The target was a DUF5655 domain-containing protein from Eubacteriales: MDETQTLALLAFFDGRPEEAALARALLGGILLALPETQVQVQKTQITLKHRHVFAALSLPRRSRDRKDHKLTLTLGLAHRLDSPRVDIATEPYPGRWTHHLLVSTPEDLDGQLLAWLQEAYAFAQSKR

The starting binder was a 124-residue nanobody (VHH): QVQLVESGGGLVQPGGSLRLSCAASGFTVEDYIMAWFRQAPGKEREGVSWLAPYVDLTTYVDSVKDRFTISRHNANNTVYLQMNMLKPEDTAIYYCAANFNVFNIRSPEAYDYWGQGTQVTVSS

Co-folded model of the target and the binder:
Amino acid sequence: MDETQTLALLAFFDGRPEEAALARALLGGILLALPETQVQVQKTQITLKHRHVFAALSLPRRSRDRKDHKLTLTLGLAHRLDSPRVDIATEPYPGRWTHHLLVSTPEDLDGQLLAWLQEAYAFAQSKR
Amino acid sequence: QVQLVESGGGLVQPGGSLRLSCAASGFTVEDYIMAWFRQAPGKEREGVSWLAPYVDLTTYVDSVKDRFTISRHNANNTVYLQMNMLKPEDTAIYYCAANFNVFNIRSPEAYDYWGQGTQVTVSS
Repeated sequence: MDETQTLALLAFFDGRPEEAALARALLGGILLALPETQVQVQKTQITLKHRHVFAALSLPRRSRDRKDHKLTLTLGLAHRLDSPRVDIATEPYPGRWTHHLLVSTPEDLDGQLLAWLQEAYAFAQSKR
Repeated sequence: QVQLVESGGGLVQPGGSLRLSCAASGFTVEDYIMAWFRQAPGKEREGVSWLAPYVDLTTYVDSVKDRFTISRHNANNTVYLQMNMLKPEDTAIYYCAANFNVFNIRSPEAYDYWGQGTQVTVSS
């Protein structure tokens, strides 16, 4: 299983070694902090689940962010985050906020981001 | 060729301190999950501490929390385990381990690279 997921991750980032390294660092930190997280590599995103999806990694939509080798981290919460780190926030359903954050370096996975990930993780488990 | 070499073990009295070192060659410690495991006589190898790639995110087994600190020094490609307030129950062979794959890292079976171990004995 772990070798299969590793190969899928490498395939997801074929031709993008900087993005692959960043994703691996982020996943390493997240899985260390939240060890019951289930990771699934899909066509356009890498989902993180705790009963339900609480976060995802993907390539950025904007060309400039892709050229800078950034990743988009998506978080689902019951409320809007009030932070300049949030690139886009939408409320697709009442009480369910989707946040898109651009991540450039492994150091972006700091105490604040980990706290938001922990909250998203708990929110996902509470959903029906 | 990958190699991990532990040092710094020894005999110490209860309440004492030791610092273990794990010098790595053949890979960059910053790129890997780095971990310490230990094995007491007659027991299975157990995880002690883990360090994420690139960031100073660490975790510990409950029995050593607030007493042990894992750290990384990239300039000399070395990982450390600072062990404070040592107890007789900490007596074990301590192993440094590394893995590139970031999945299932709490289990010793997930690790491709191991050191030879260094003995820590806590006895009055």

The site was a mostly helical surface centered on target residues R24 to A33, where the small G28 and G29 lie beside L32. The binder's CDR2 covered one flank, toward target P106 and L114, and its CDR3 covered the other, toward the N-terminal helix and V39. Residues are numbered sequentially along each chain, not by an antibody scheme. All structures were computed, and every effect on binding is a prediction drawn from them, not a measurement.

The first step, L57S, replaced a CDR2 leucine that lay against target G29, L32 and L114. The predicted verdict for binding was impairment, and the starting design remained the incumbent. The variant could not be placed reliably on the target. A small, polar serine probably left this hydrophobic patch poorly covered.

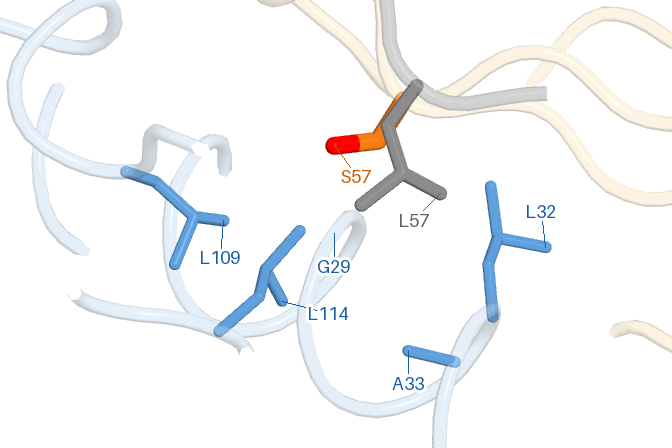
Binder edit L57S, with the old side chain in gray, the new one in orange, and target G29, L32, A33, L109 and L114 in blue. Only one of the repeated predictions is pictured each time, with dashes for its possible hydrogen bonds; the text follows the consensus of the predictions, so the two can differ.

R106Y changed a CDR3 arginine that only grazed target L32 and P35. With this edit, the binder was predicted to bind far better, and the variant became the incumbent. The tyrosine rested on target P35 and formed a hydrogen bond with the backbone of L31. Elsewhere, binder P53 gained contact with target A25, while some CDR3 contacts lapsed, including the backbone hydrogen bond from F100 to target R24. An aromatic ring suits the flat face of a proline, and it probably also held the hydroxyl in position for bonding.

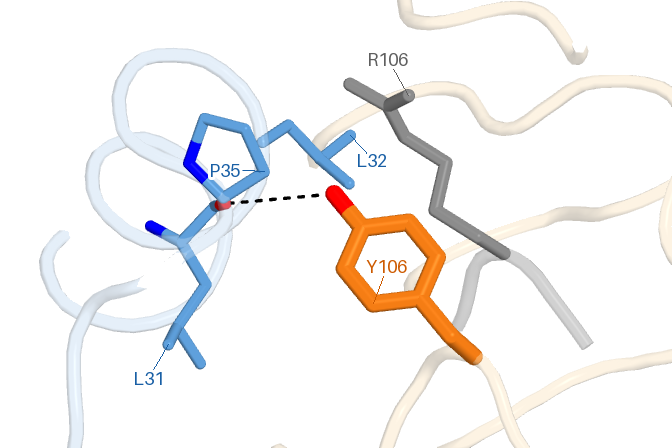
Binder edit R106Y beside target L31, L32 and P35.

Y54K put lysine in place of a CDR2 tyrosine that contacted target A25 and P106. In this binder, the edit sharply reduced predicted binding and was dropped. No dependable bound arrangement emerged. Both target partners are nonpolar, so a flexible, charged chain was probably a poor substitute for the ring.

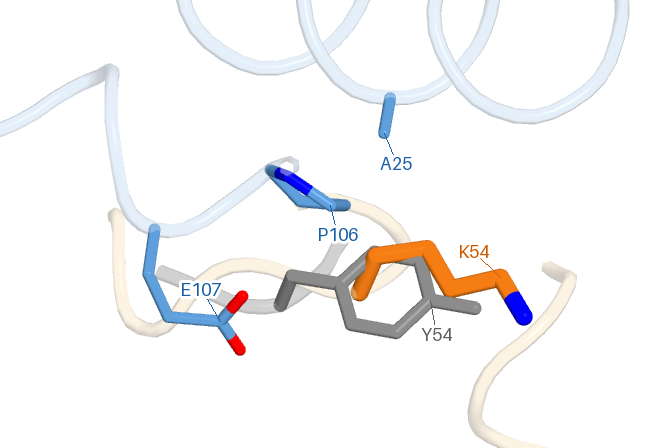
Binder edit Y54K with target A25, P106 and E107.

F100W enlarged a CDR3 phenylalanine that leaned on target R24. The computed verdict was impairment, so phenylalanine stayed. Tryptophan kept that contact, reached target L10 and restored the backbone hydrogen bond to R24. These gains did not explain the result, and they showed that added contacts alone were no guarantee of a better design.

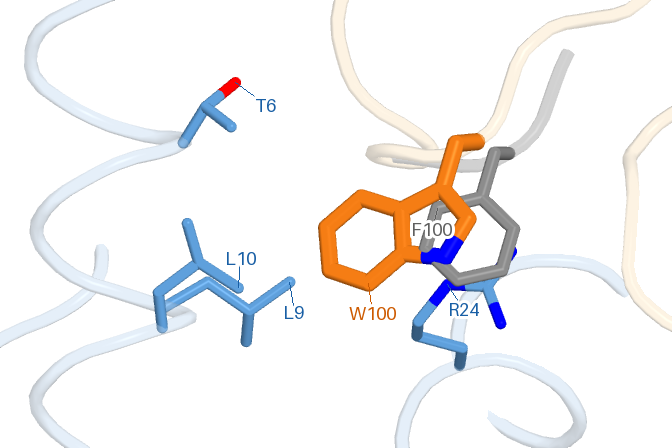
Binder edit F100W near target T6, L9, L10 and R24.

N104G removed a CDR3 side chain that, in the incumbent, only brushed target D2. The resulting binder was expected to bind far worse and was set aside. Its position on the target was uncertain. So faint a contact hardly accounted for the loss; asparagine may have supported the shape of the loop, which glycine would make more flexible.

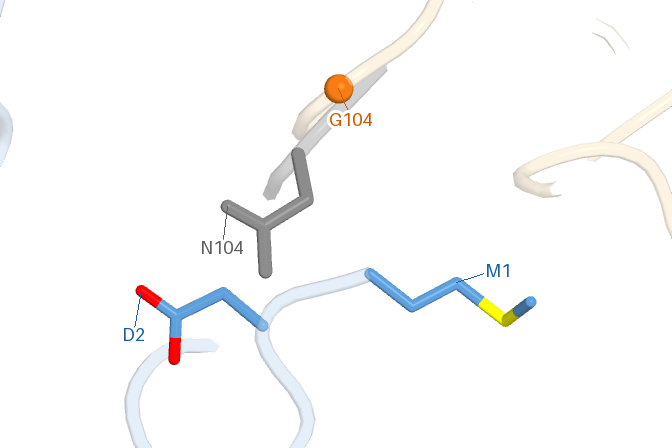
Binder edit N104G next to target M1 and D2.

F103G deleted the neighboring ring, which sat among target Q5, T6, L9 and V39. This edit greatly reduced modeled binding, and the incumbent stood. No convincing complex was obtained. The phenylalanine probably anchored CDR3 between the target's N-terminal helix and the strand carrying V39, a space that glycine could not fill.

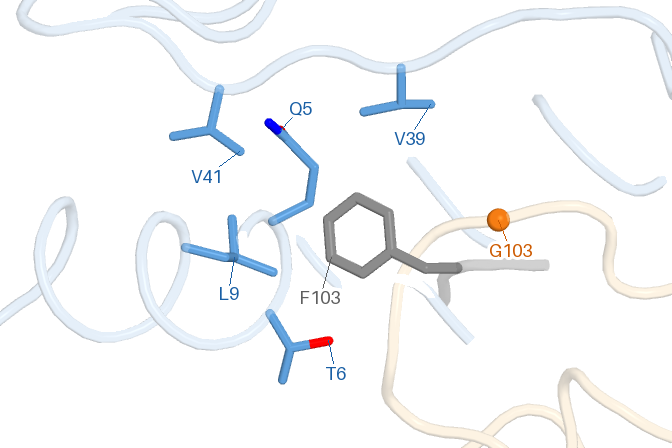
Binder edit F103G among target Q5, T6, L9, V39 and V41.

The next step paired two CDR2 edits, A52G/Y54T. The alanine had marginal contact with target G28, G29 and L32, while the tyrosine spanned target A25 and P106. The predicted verdict was impairment, and neither edit was kept. Binder G52 skimmed only L32, and T54 held P106 but lost A25. Reduced coverage of the central helix was a plausible cause, although the effects of the two edits could not be separated.

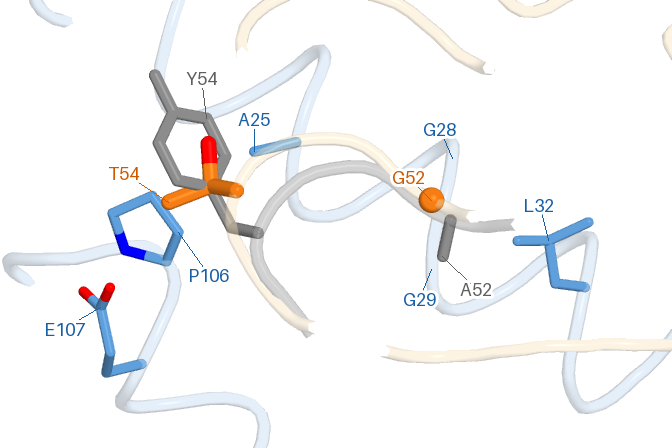
Binder edits A52G/Y54T with target A25, G28, G29, L32, P106 and E107.

F100S exchanged the ring lying against target R24 for a small polar group. With this edit, the binder was predicted to bind worse, and the incumbent was retained. Serine scarcely reached R24, although binder Y106 picked up contact with target L32. The loss of a flat surface against the arginine probably mattered. Since tryptophan had also fared worse, the position appeared to favor a ring of phenylalanine's size.

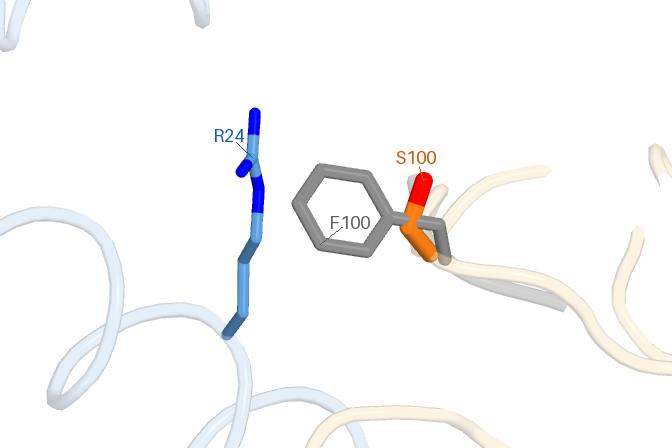
Binder edit F100S beside target R24.

W50A truncated a CDR2 tryptophan that pressed on target L32. In this binder, the edit severely reduced predicted binding and was rejected. The variant had no well-defined placement on the target. Alanine probably left a gap beside L32, and the large ring may also have braced the neighboring binder loops.

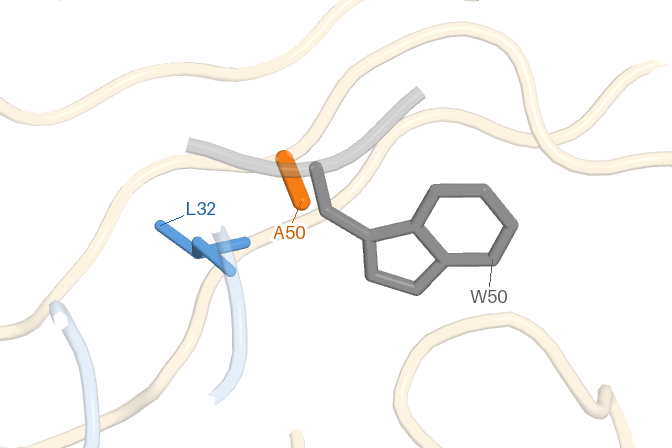
Binder edit W50A with target L32.

I33Y introduced tyrosine at a CDR1 position where isoleucine met target G28. The computed verdict was severe impairment, and isoleucine was kept. No trustworthy binding geometry was found. Because a glycine lets the binder approach the helix backbone closely, there was probably too little room for a long aromatic side chain.

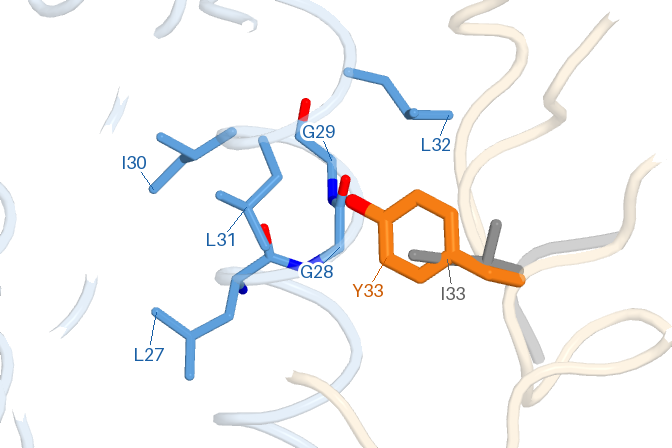
Binder edit I33Y, laid onto the earlier design's pose, with target L27 through L32.

Y54G stripped the side chain from the CDR2 tyrosine that covered target A25 and P106. This binder was expected to bind far worse and was not carried forward. Glycine made only glancing contact with target A25, P106 and E107, and binder P53 lost A25. Gains in CDR3, including a hydrogen bond from Y106 to the backbone of target L32, did not compensate. Together with the lysine and threonine variants, this suggested that the position needed a broad ring.

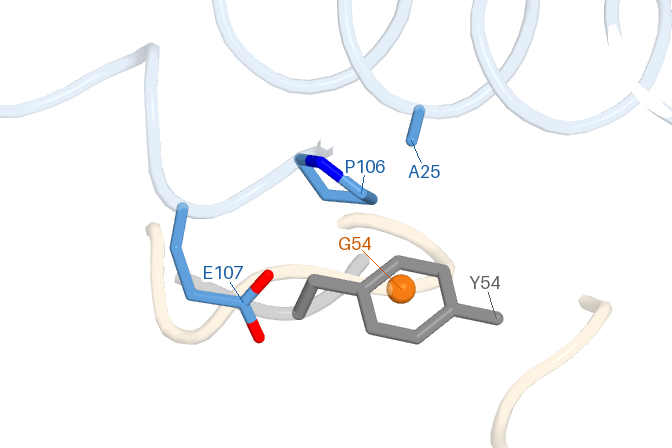
Binder edit Y54G near target A25, P106 and E107.

V55I/L57I altered two aliphatic residues in CDR2. The valine had only just reached target P106, and the leucine lay on target G29 and L114. Together, the edits boosted predicted binding, and both joined R106Y in the incumbent. Binder I55 settled against target P106 and L109, while I57 kept the leucine's partners and added L32, A33 and L109. Binder T59 and F103 regained target L32 and D2, respectively, although N101 lost its hydrogen bond to target T6. Fuller hydrophobic packing was the likely benefit, but neither edit could be credited alone.

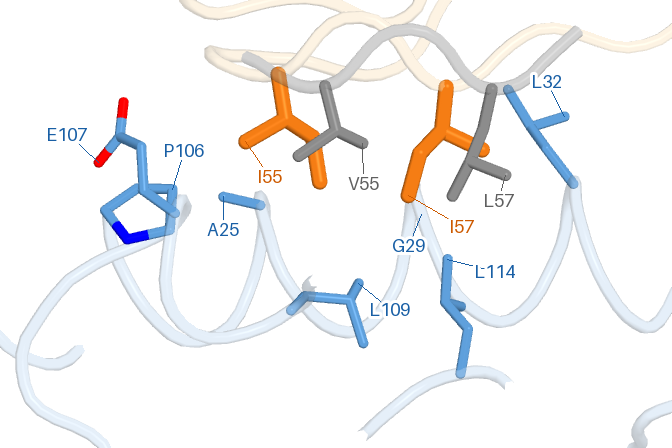
Binder edits V55I/L57I with target A25, G29, L32, P106, E107, L109 and L114.

I55G then removed the new side chain that contacted target P106 and L109. The modeled verdict was a large impairment, so I55 stayed. Glycine retained only a trace of contact with P106. In CDR3, V102 lost target L27, while I105 gained target L31 and Y106 formed a hydrogen bond to the backbone of L32. The result suggested that nonpolar bulk at position 55 mattered, without showing how much isoleucine had added over valine.

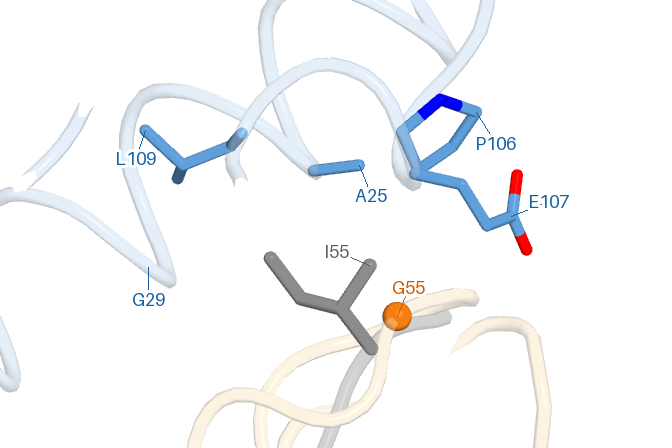
Binder edit I55G beside target A25, G29, P106, E107 and L109.

N101D placed a negative charge on a CDR3 residue that rested against target T6. With this edit, the binder was predicted to bind worse, and asparagine was retained. Aspartate kept the contact and added a hydrogen bond to T6, while binder F103 lost target D2. The cost of partly burying a charge near the target's acidic N-terminus may have outweighed the new bond.

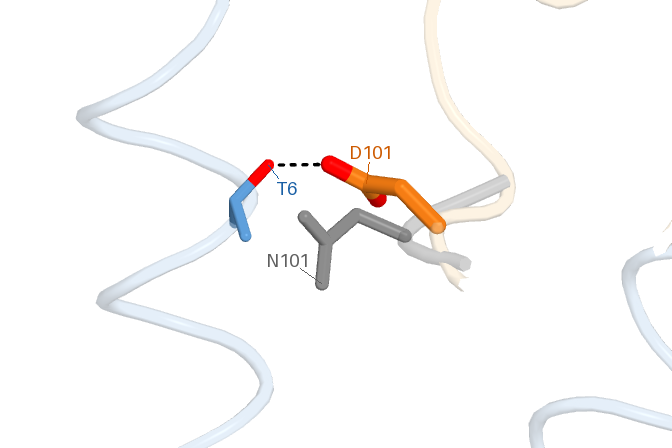
Binder edit N101D next to target T6.

N101D/N104K combined the same edit, opposite target T6, with lysine in place of an asparagine that lightly touched target M1 and D2. In this binder, the pair strongly reduced computed binding and was discarded. Binder D101 again bonded to T6, and K104 lay against D2 without an evident salt bridge. Binder T59 and F100 gained hydrogen bonds, but Y106 lost its bond to the backbone of target L31. Because the pair fared worse than N101D alone, lysine appeared to add harm in this background, perhaps by disturbing a loop shape that depended on N104.

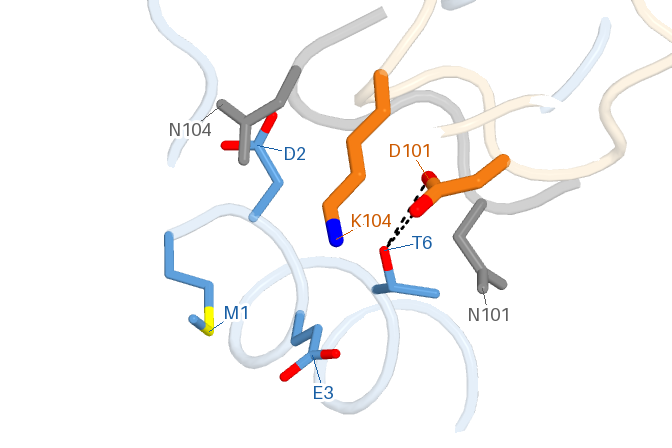
Binder edits N101D/N104K with target M1, D2, E3 and T6.

I33L moved the branch point of a CDR1 side chain that by then only grazed target G28. The predicted verdict was improvement, and the variant became the incumbent. The leucine made contact with target L32, and binder V102 regained target G28, while F103 lost target D2. Unlike tyrosine, leucine changed the shape without adding volume, which probably suited the confined space along the helix.

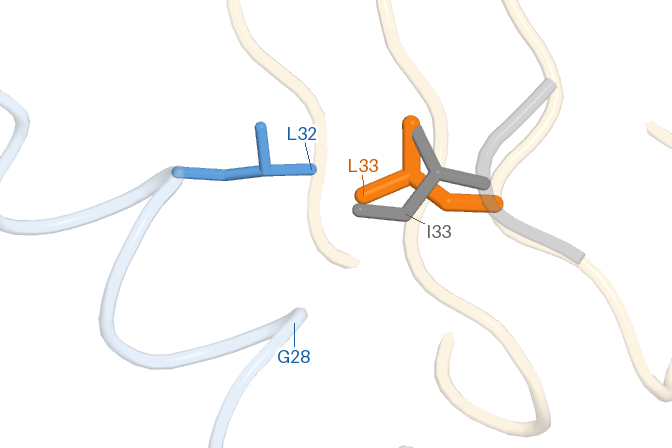
Binder edit I33L beside target G28 and L32.

The best design overall carried I33L/V55I/L57I/R106Y, had a confidently modeled interface, and was predicted to bind far better than the starting nanobody: QVQLVESGGGLVQPGGSLRLSCAASGFTVEDYLMAWFRQAPGKEREGVSWLAPYIDITTYVDSVKDRFTISRHNANNTVYLQMNMLKPEDTAIYYCAANFNVFNIYSPEAYDYWGQGTQVTVSS

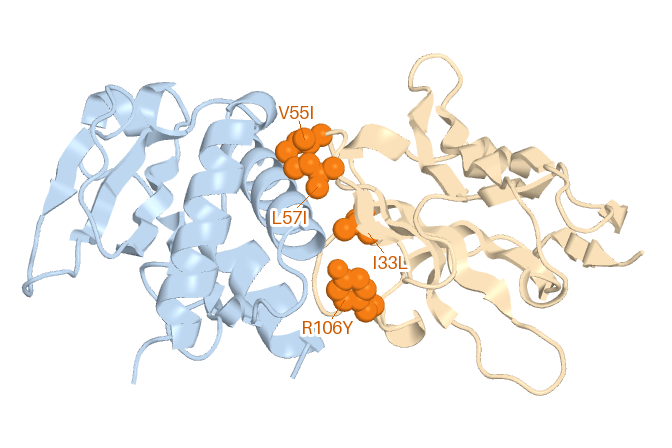
The whole final complex, with the target in pale blue, the binder in pale orange, and side chains that differ from the start as orange spheres.

The predictions favored a binder that enclosed the target's central helix with closely fitted hydrophobic side chains. Binder L33, W50, T59 and I105 surrounded target L32, and V102 lay over R24, L27 and G28, although positions 59, 102 and 105 were never varied. In CDR2, the preferred residues were an aromatic at 54, against target A21, A25 and P106, and isoleucines at 55 and 57, over the patch formed by G29, P106, L109 and L114. In CDR3, they were phenylalanine at 100 against target R24, phenylalanine at 103 between the N-terminal helix and V39 and V41, and neutral asparagines at 101 and 104. Tyrosine at binder position 106, engaging target P35 and the backbone of L31, gave the largest predicted gain.

The predictions argued against trimming the hydrophobic anchors to glycine, alanine or serine, against glycine at binder position 104, and against larger rings at 33 or 100. They also disfavored the charges tried at 54, 101 and 104, even where a new hydrogen bond formed or an opposite charge lay nearby.